# Mutating a minibinder against TusB

The target is TusB, a sulfurtransferase complex subunit from a Xanthomonadales bacterium.

Target sequence: MDSNLHLVLGSADSFDACRQFVRQGDAVLLADAGVMALAGDLTGFSSEVPLLALHADVAARGLLQRAQTLPVQLVDDAQWAELVTAHTHTLSWK

Starting 86-residue minibinder: SLEDKVESIVNKYADDLEKAIDNGDEDALEDIIEDIAEDVVKELGIENIDPSLIAKAAVFAGYSGNYSVKELEDIILILLEILLQQ

Predicted complex (target, then binder):
Amino acid sequence: MDSNLHLVLGSADSFDACRQFVRQGDAVLLADAGVMALAGDLTGFSSEVPLLALHADVAARGLLQRAQTLPVQLVDDAQWAELVTAHTHTLSWK
Amino acid sequence: SLEDKVESIVNKYADDLEKAIDNGDEDALEDIIEDIAEDVVKELGIENIDPSLIAKAAVFAGYSGNYSVKELEDIILILLEILLQQ
């Protein structure tokens, strides 16, 4: 069964575009400017699809405290590499 | 195959896509990809895929100023395959 890692790099708008293509078995990783999705509206995002964000990028934008109130897992570069190997495809959203 | 059909249709728009990519013209790129998606849906008789959804998503997934026509073709194919997995 094919599964996708959705790498959101661009913005909260990139996250909104991405979420329409998320399926069970996928994961979403927010990085770079894409972590700004945490400042937006996450209503309706599936509780069964992991939502992750790079810790360094969240910290750089002052979003650590907000992230603690959200259903998001903060990850490092090693965990990102594991996510890539765990999914059939990686699709980047800018 | 879906791959062959998408390739054939994208080739019809290749010059327009190259111009939009070179100009960084996201609006033109979105319009062209919507036309491609409409042609694919029509030729394959697919009734429950919105070509506008493909076009909007492909701009976010594909636009970087570095994309080629082939990379856009691949993105369109992946997005279609995801939507057909129902």

The site on TusB spans a helix bearing Ser14, Ala17, Gln20 and Phe21, strand residues including Asn4, His89, Leu91 and Trp93, and loop residues such as Arg23 and Lys94. The binder faces it mainly with its third and fourth helices. All structures and binding effects here come from computation, and none from measurement.

## Ile82→Ser

What happens when isoleucine in the binder's fourth helix becomes a small, polar serine? Predicted affinity rises. Ile82 packs against the target's Phe21 and Arg23, whereas serine keeps the Phe21 contact and hydrogen-bonds to Asn4. Target Arg23 also gains a backbone hydrogen bond with binder Glu81 and a hydrogen bond with Gln85, suggesting that this edge suits polar partners. The variant becomes the current lead.

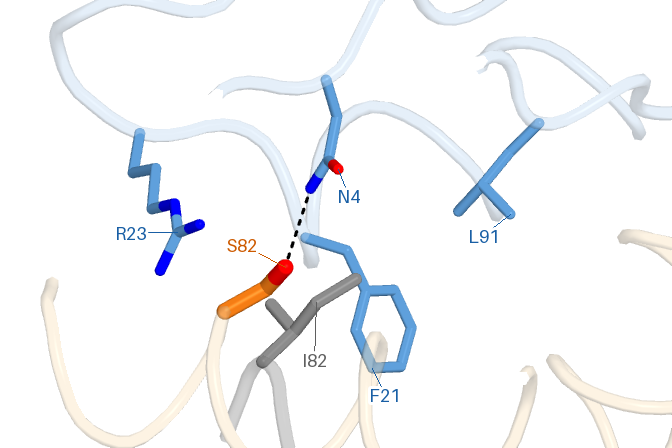
Ile82→Ser near Asn4, Phe21 and Arg23, with the old side chain gray, the new one orange and target residues blue. Only one of the repeated predictions is pictured each time, with dashes for its possible hydrogen bonds; a bond that most other predictions lack is treated as absent in the text.

## Leu79→Phe

How does an aromatic ring fare on the same helix? Predicted binding is weaker. Leu79 rests against the target's Phe21 and Trp93, and with phenylalanine the model finds no reliable placement for the binder. The rigid ring may fit poorly where a branched chain sat, so leucine stays.

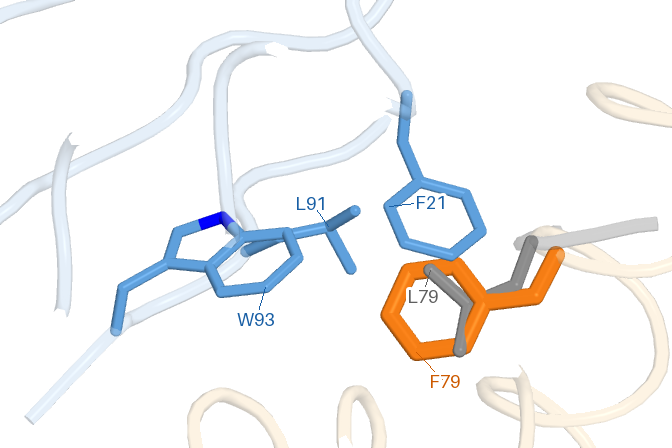
Leu79→Phe beside target Phe21, Leu91 and Trp93.

## Leu83→Phe

What about that substitution one turn further along? It is predicted to be deleterious. Both leucine and phenylalanine pack against target Phe21, so the contacts do not explain the loss. Leu83 is kept.

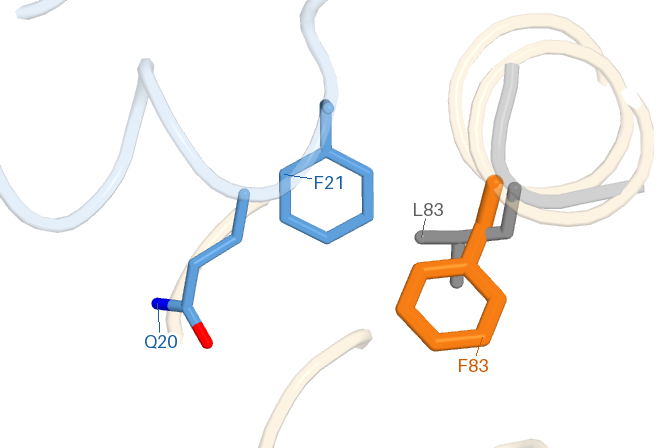
Leu83→Phe beside target Gln20 and Phe21.

## Ala57→His and Leu79→Met

Suppose histidine enters the third helix while methionine replaces Leu79: what follows? The result is a large predicted loss. Both original residues touch the target's Phe21 and Trp93, and the variant has no dependable bound arrangement. A bulky, polar histidine could crowd those rings, but methionine may share the blame. Neither is adopted.

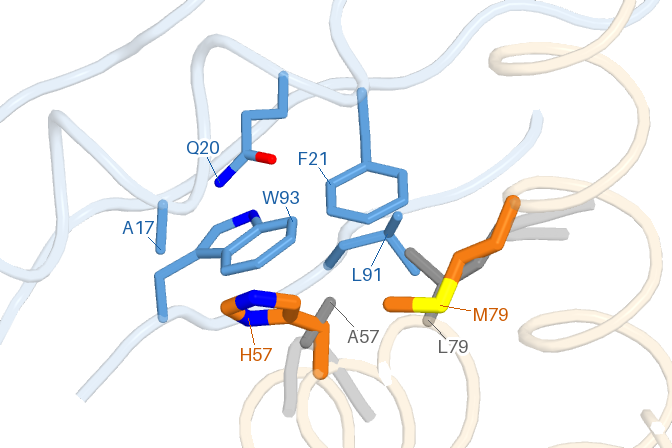
Ala57→His and Leu79→Met near target Phe21, Leu91 and Trp93.

## Phe60→Gln and Gln85→Trp

What if the third helix gives up an aromatic residue and the fourth acquires one? Predicted binding is much stronger. Phe60 lies against the target's Asp13, Ser14, Ala17, Trp93 and Lys94. Glutamine packs only against Trp93, but keeps the backbone-to-backbone hydrogen bond with Lys94 and adds a bond to that residue's backbone. Trp85 merely grazes target Arg23, losing the hydrogen bond Gln85 made.

The new bond at position 60 is a plausible contributor, although the paired change cannot establish that. Both mutations enter the current lead.

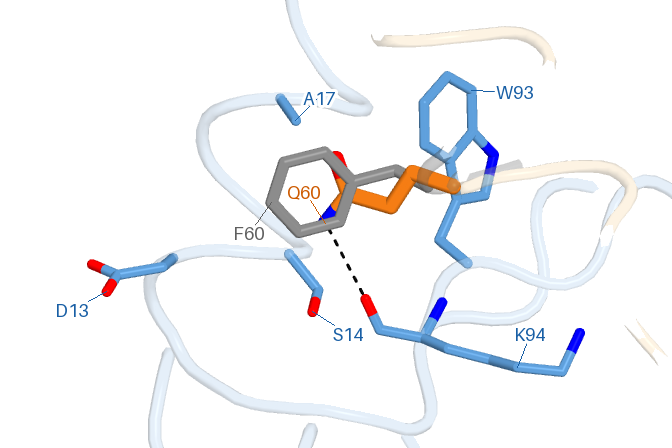
Phe60→Gln among target Asp13, Ser14, Ala17, Trp93 and Lys94.

## Gln60→Tyr

How does tyrosine compare with this glutamine? Predicted affinity falls. The ring spreads over the target's Ser14, Ala17, Trp93 and Lys94 and preserves the backbone pairing, but glutamine's additional hydrogen bond disappears. In this setting, broader packing apparently does not make up for it, and Gln60 remains.

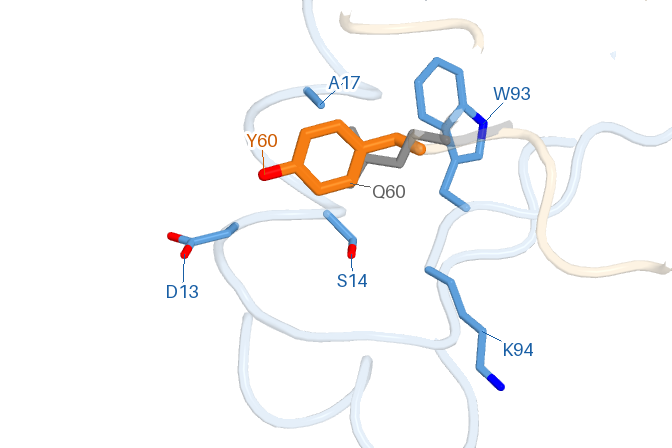
Gln60→Tyr among target Ser14, Ala17, Trp93 and Lys94.

## Ile78→Lys and Leu79→Tyr

What do lysine and tyrosine do side by side in the fourth helix? The variant is far less likely to bind, by the model. Ile78 normally meets the target's His89 and Leu91, while Leu79 meets Phe21 and Trp93. No trustworthy complex emerges once they are replaced. Either a charge on this largely nonpolar surface or an oversized ring could be responsible, and both are dropped.

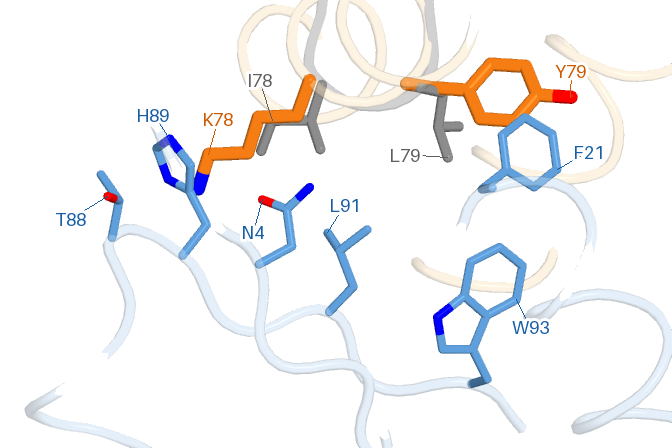
Ile78→Lys and Leu79→Tyr, overlaid on the earlier design's pose, near target Phe21, His89, Leu91 and Trp93.

## Ala61→Ile

What comes of a larger hydrophobic residue in the loop after the third helix? There is a predicted gain. Alanine touches only target Trp93, while isoleucine also reaches Leu91, probably covering nonpolar surface that a methyl group leaves open. Ile61 joins the current lead.

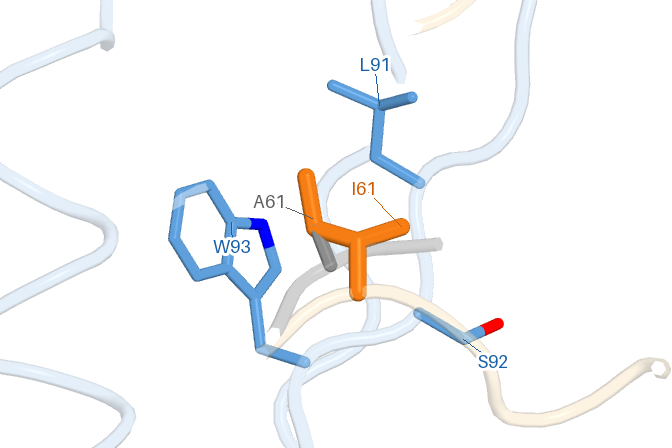
Ala61→Ile beside target Leu91, Ser92 and Trp93.

## Ala57→Ile and Leu83→Tyr

And what of enlarging residues 57 and 83 together? Predicted affinity falls sharply. Ala57 sits against the target's Phe21 and Trp93, and Leu83 against Phe21, but the mutated binder cannot be placed with confidence. Crowding around Phe21 is a reasonable guess, though the two effects cannot be separated. The current lead is unchanged.

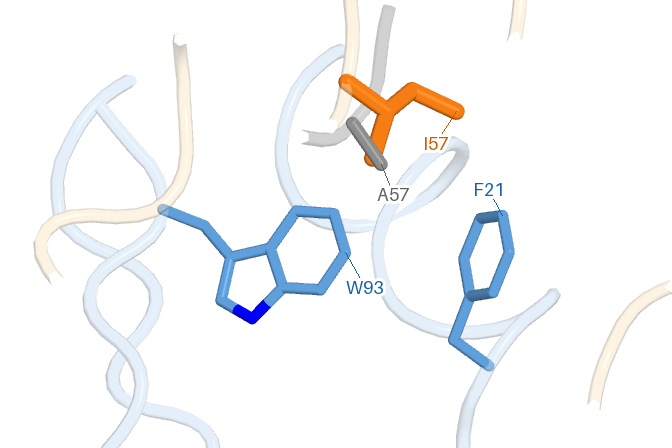
Ala57→Ile beside target Phe21 and Trp93.

## Gln60→Tyr alongside Ile61

How does Tyr60 fare with isoleucine as its neighbor? It is predicted to be neutral. Tyrosine again gives up glutamine's additional bond to target Lys94, now packing against Asp13, Ser14, Ala17 and Trp93. Packing may offset the lost bond here, but the contacts do not clearly explain the difference from the earlier result. Gln60 stays.

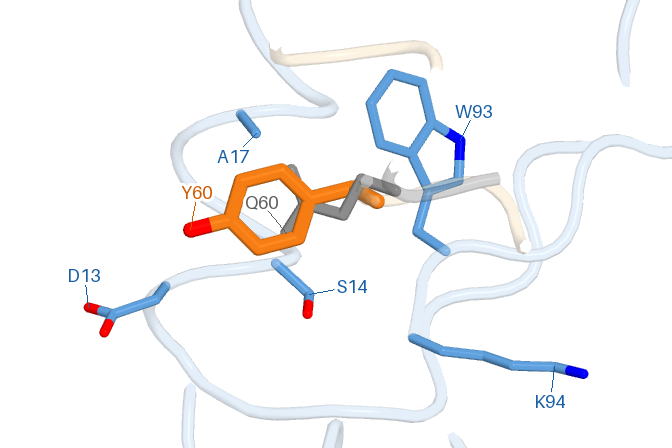
Gln60→Tyr among target Asp13, Ser14, Ala17, Trp93 and Lys94.

## Asn66→Gly and Trp85→Gln

What follows from placing glycine in a binder loop and restoring Gln85? Predicted binding is about the same. Residue 66 has no lasting target contact in either form. Gln85 recovers its packing and hydrogen bond with target Arg23, without evident benefit, hinting that Trp85 mattered little in the earlier paired gain. Neither mutation is carried forward.

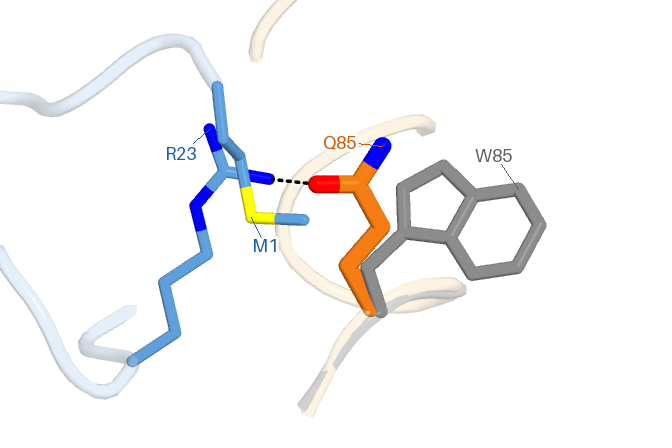
Trp85→Gln near target Met1 and Arg23.

## Ala57→Gly

What does removing the methyl group at position 57 do? Predicted affinity hardly moves. Glycine only brushes the target's Phe21 and Trp93, while binder Leu53 picks up contact with Gln20, perhaps in compensation. Alanine is retained, though its own packing appears dispensable.

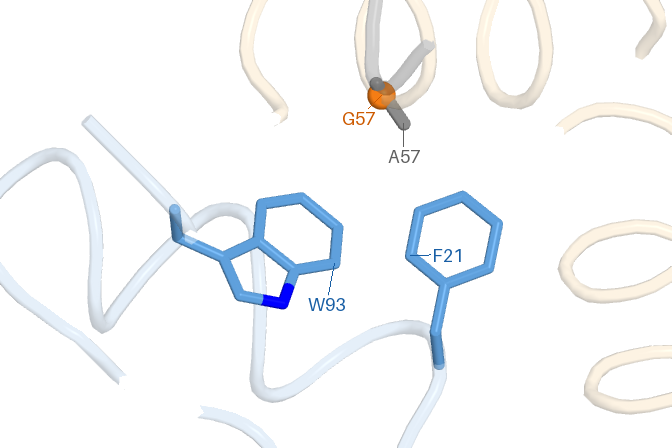
Ala57→Gly beside target Phe21 and Trp93.

## Gln60→Tyr and Tyr63→Ser

What if Tyr60 comes with a serine in the following loop? The pair is predicted to be neutral. Tyr60 again trades a hydrogen bond for wider packing, from target Asp13, Ser14 and Ala17 to Trp93 and Lys94. Tyr63 has no consistent target contact, and serine scarcely reaches Lys94. Binder Leu53 also meets target Gln20, but these shifts seem to balance out, and the current lead stands.

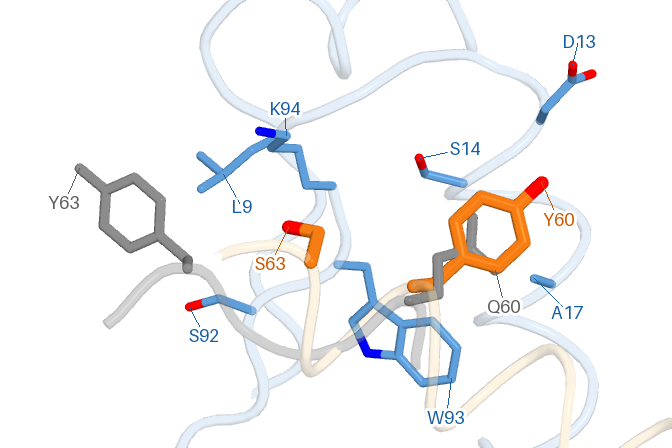
Gln60→Tyr and Tyr63→Ser near target Asp13, Ser14, Ala17, Trp93 and Lys94.

## Val59→Asp

How does a negative charge fare in the third helix, near target Lys94? It brings a predicted loss. Valine touches that lysine only lightly, and aspartate forms no salt bridge or other stable target contact. Neighboring Gln60 also loses its additional bond to the Lys94 backbone. Aspartate, a poor helix former, may disturb the local geometry, and Val59 is kept.

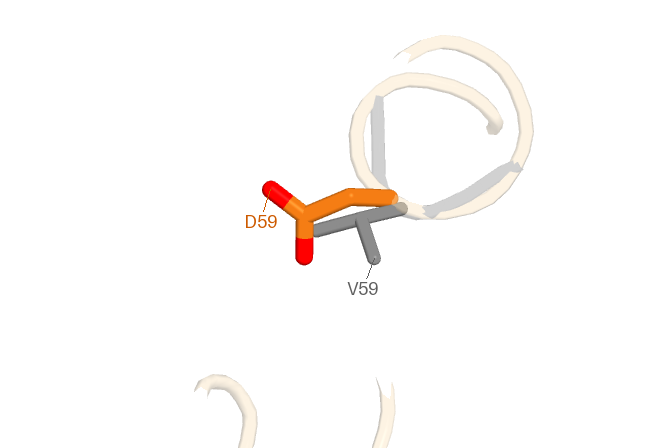
Val59→Asp on the binder, with no target residue close enough to be drawn.

## Leu79→Glu

What about a negative charge at position 79? Predicted binding is far weaker. Leucine's packing against the target's Phe21 and Trp93 gives way to a complex the model cannot settle on. Burying a carboxylate against these rings is probably costly, so Leu79 remains.

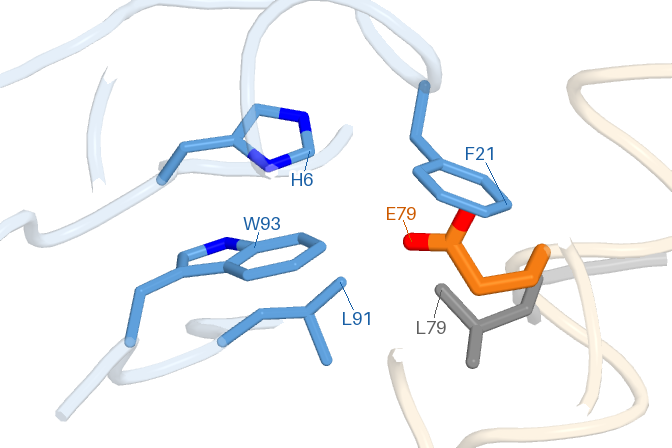
Leu79→Glu, overlaid on the earlier design's pose, near target His6, Phe21, Leu91 and Trp93.

## Gln60→Tyr and Trp85→Gln

What happens when Tyr60 is combined with Gln85? There is no appreciable predicted change. Tyrosine covers the target's Asp13, Ser14, Ala17 and Trp93 and keeps the backbone pairing with Lys94, while losing glutamine's additional bond. Gln85 lies more closely against target Arg23 than tryptophan does, here without a hydrogen bond. Neither mutation is taken up.

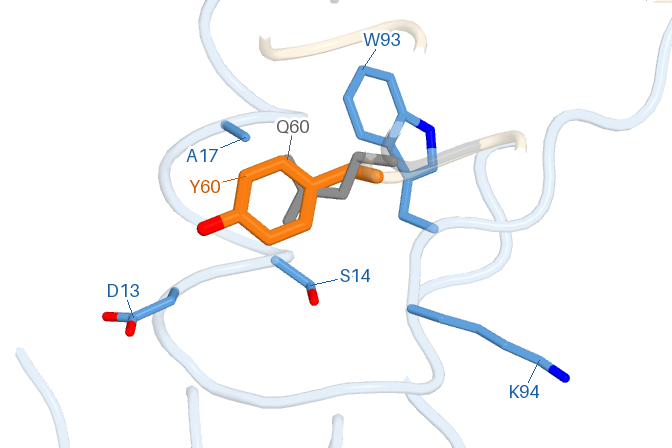
Gln60→Tyr among target Asp13, Ser14, Ala17, Trp93 and Lys94.

## The resulting design and what TusB favors

The best design carries Phe60→Gln, Ala61→Ile, Ile82→Ser and Gln85→Trp. Its interface is modelled with confidence, and its predicted binding is much stronger than that of the starting design.

Final sequence: SLEDKVESIVNKYADDLEKAIDNGDEDALEDIIEDIAEDVVKELGIENIDPSLIAKAAVQIGYSGNYSVKELEDIILILLESLLWQ

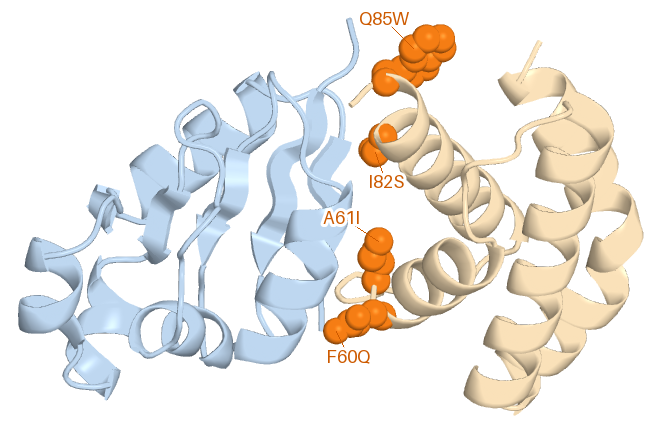
The whole final complex, with the target pale blue, the binder pale orange and side chains that differ from the start as orange spheres.

The predictions favor a closely fitted nonpolar center over the target's Phe21, Trp93 and Leu91. On the binder, that means leucines at 53, 79 and 83, a small residue at 57, and isoleucines at 61 and 78, although 53 and 78 were never varied alone.

Around this center, the modelled interface is polar. Binder Ser82 hydrogen-bonds to target Asn4, Gln86 bonds to the backbone of Gln20 and Val22, and Glu26 forms a salt bridge with Lys94. Residue 60 pairs with the Lys94 backbone, with glutamine favored and tyrosine comparable once Ile61 is present. Position 85 appears to accept either glutamine or tryptophan.

The predictions argue against charge or an aromatic ring at 79, phenylalanine at 83 and aspartate at 59. Bulk at 57 and lysine at 78 are also suspect, though both appeared only alongside other mutations.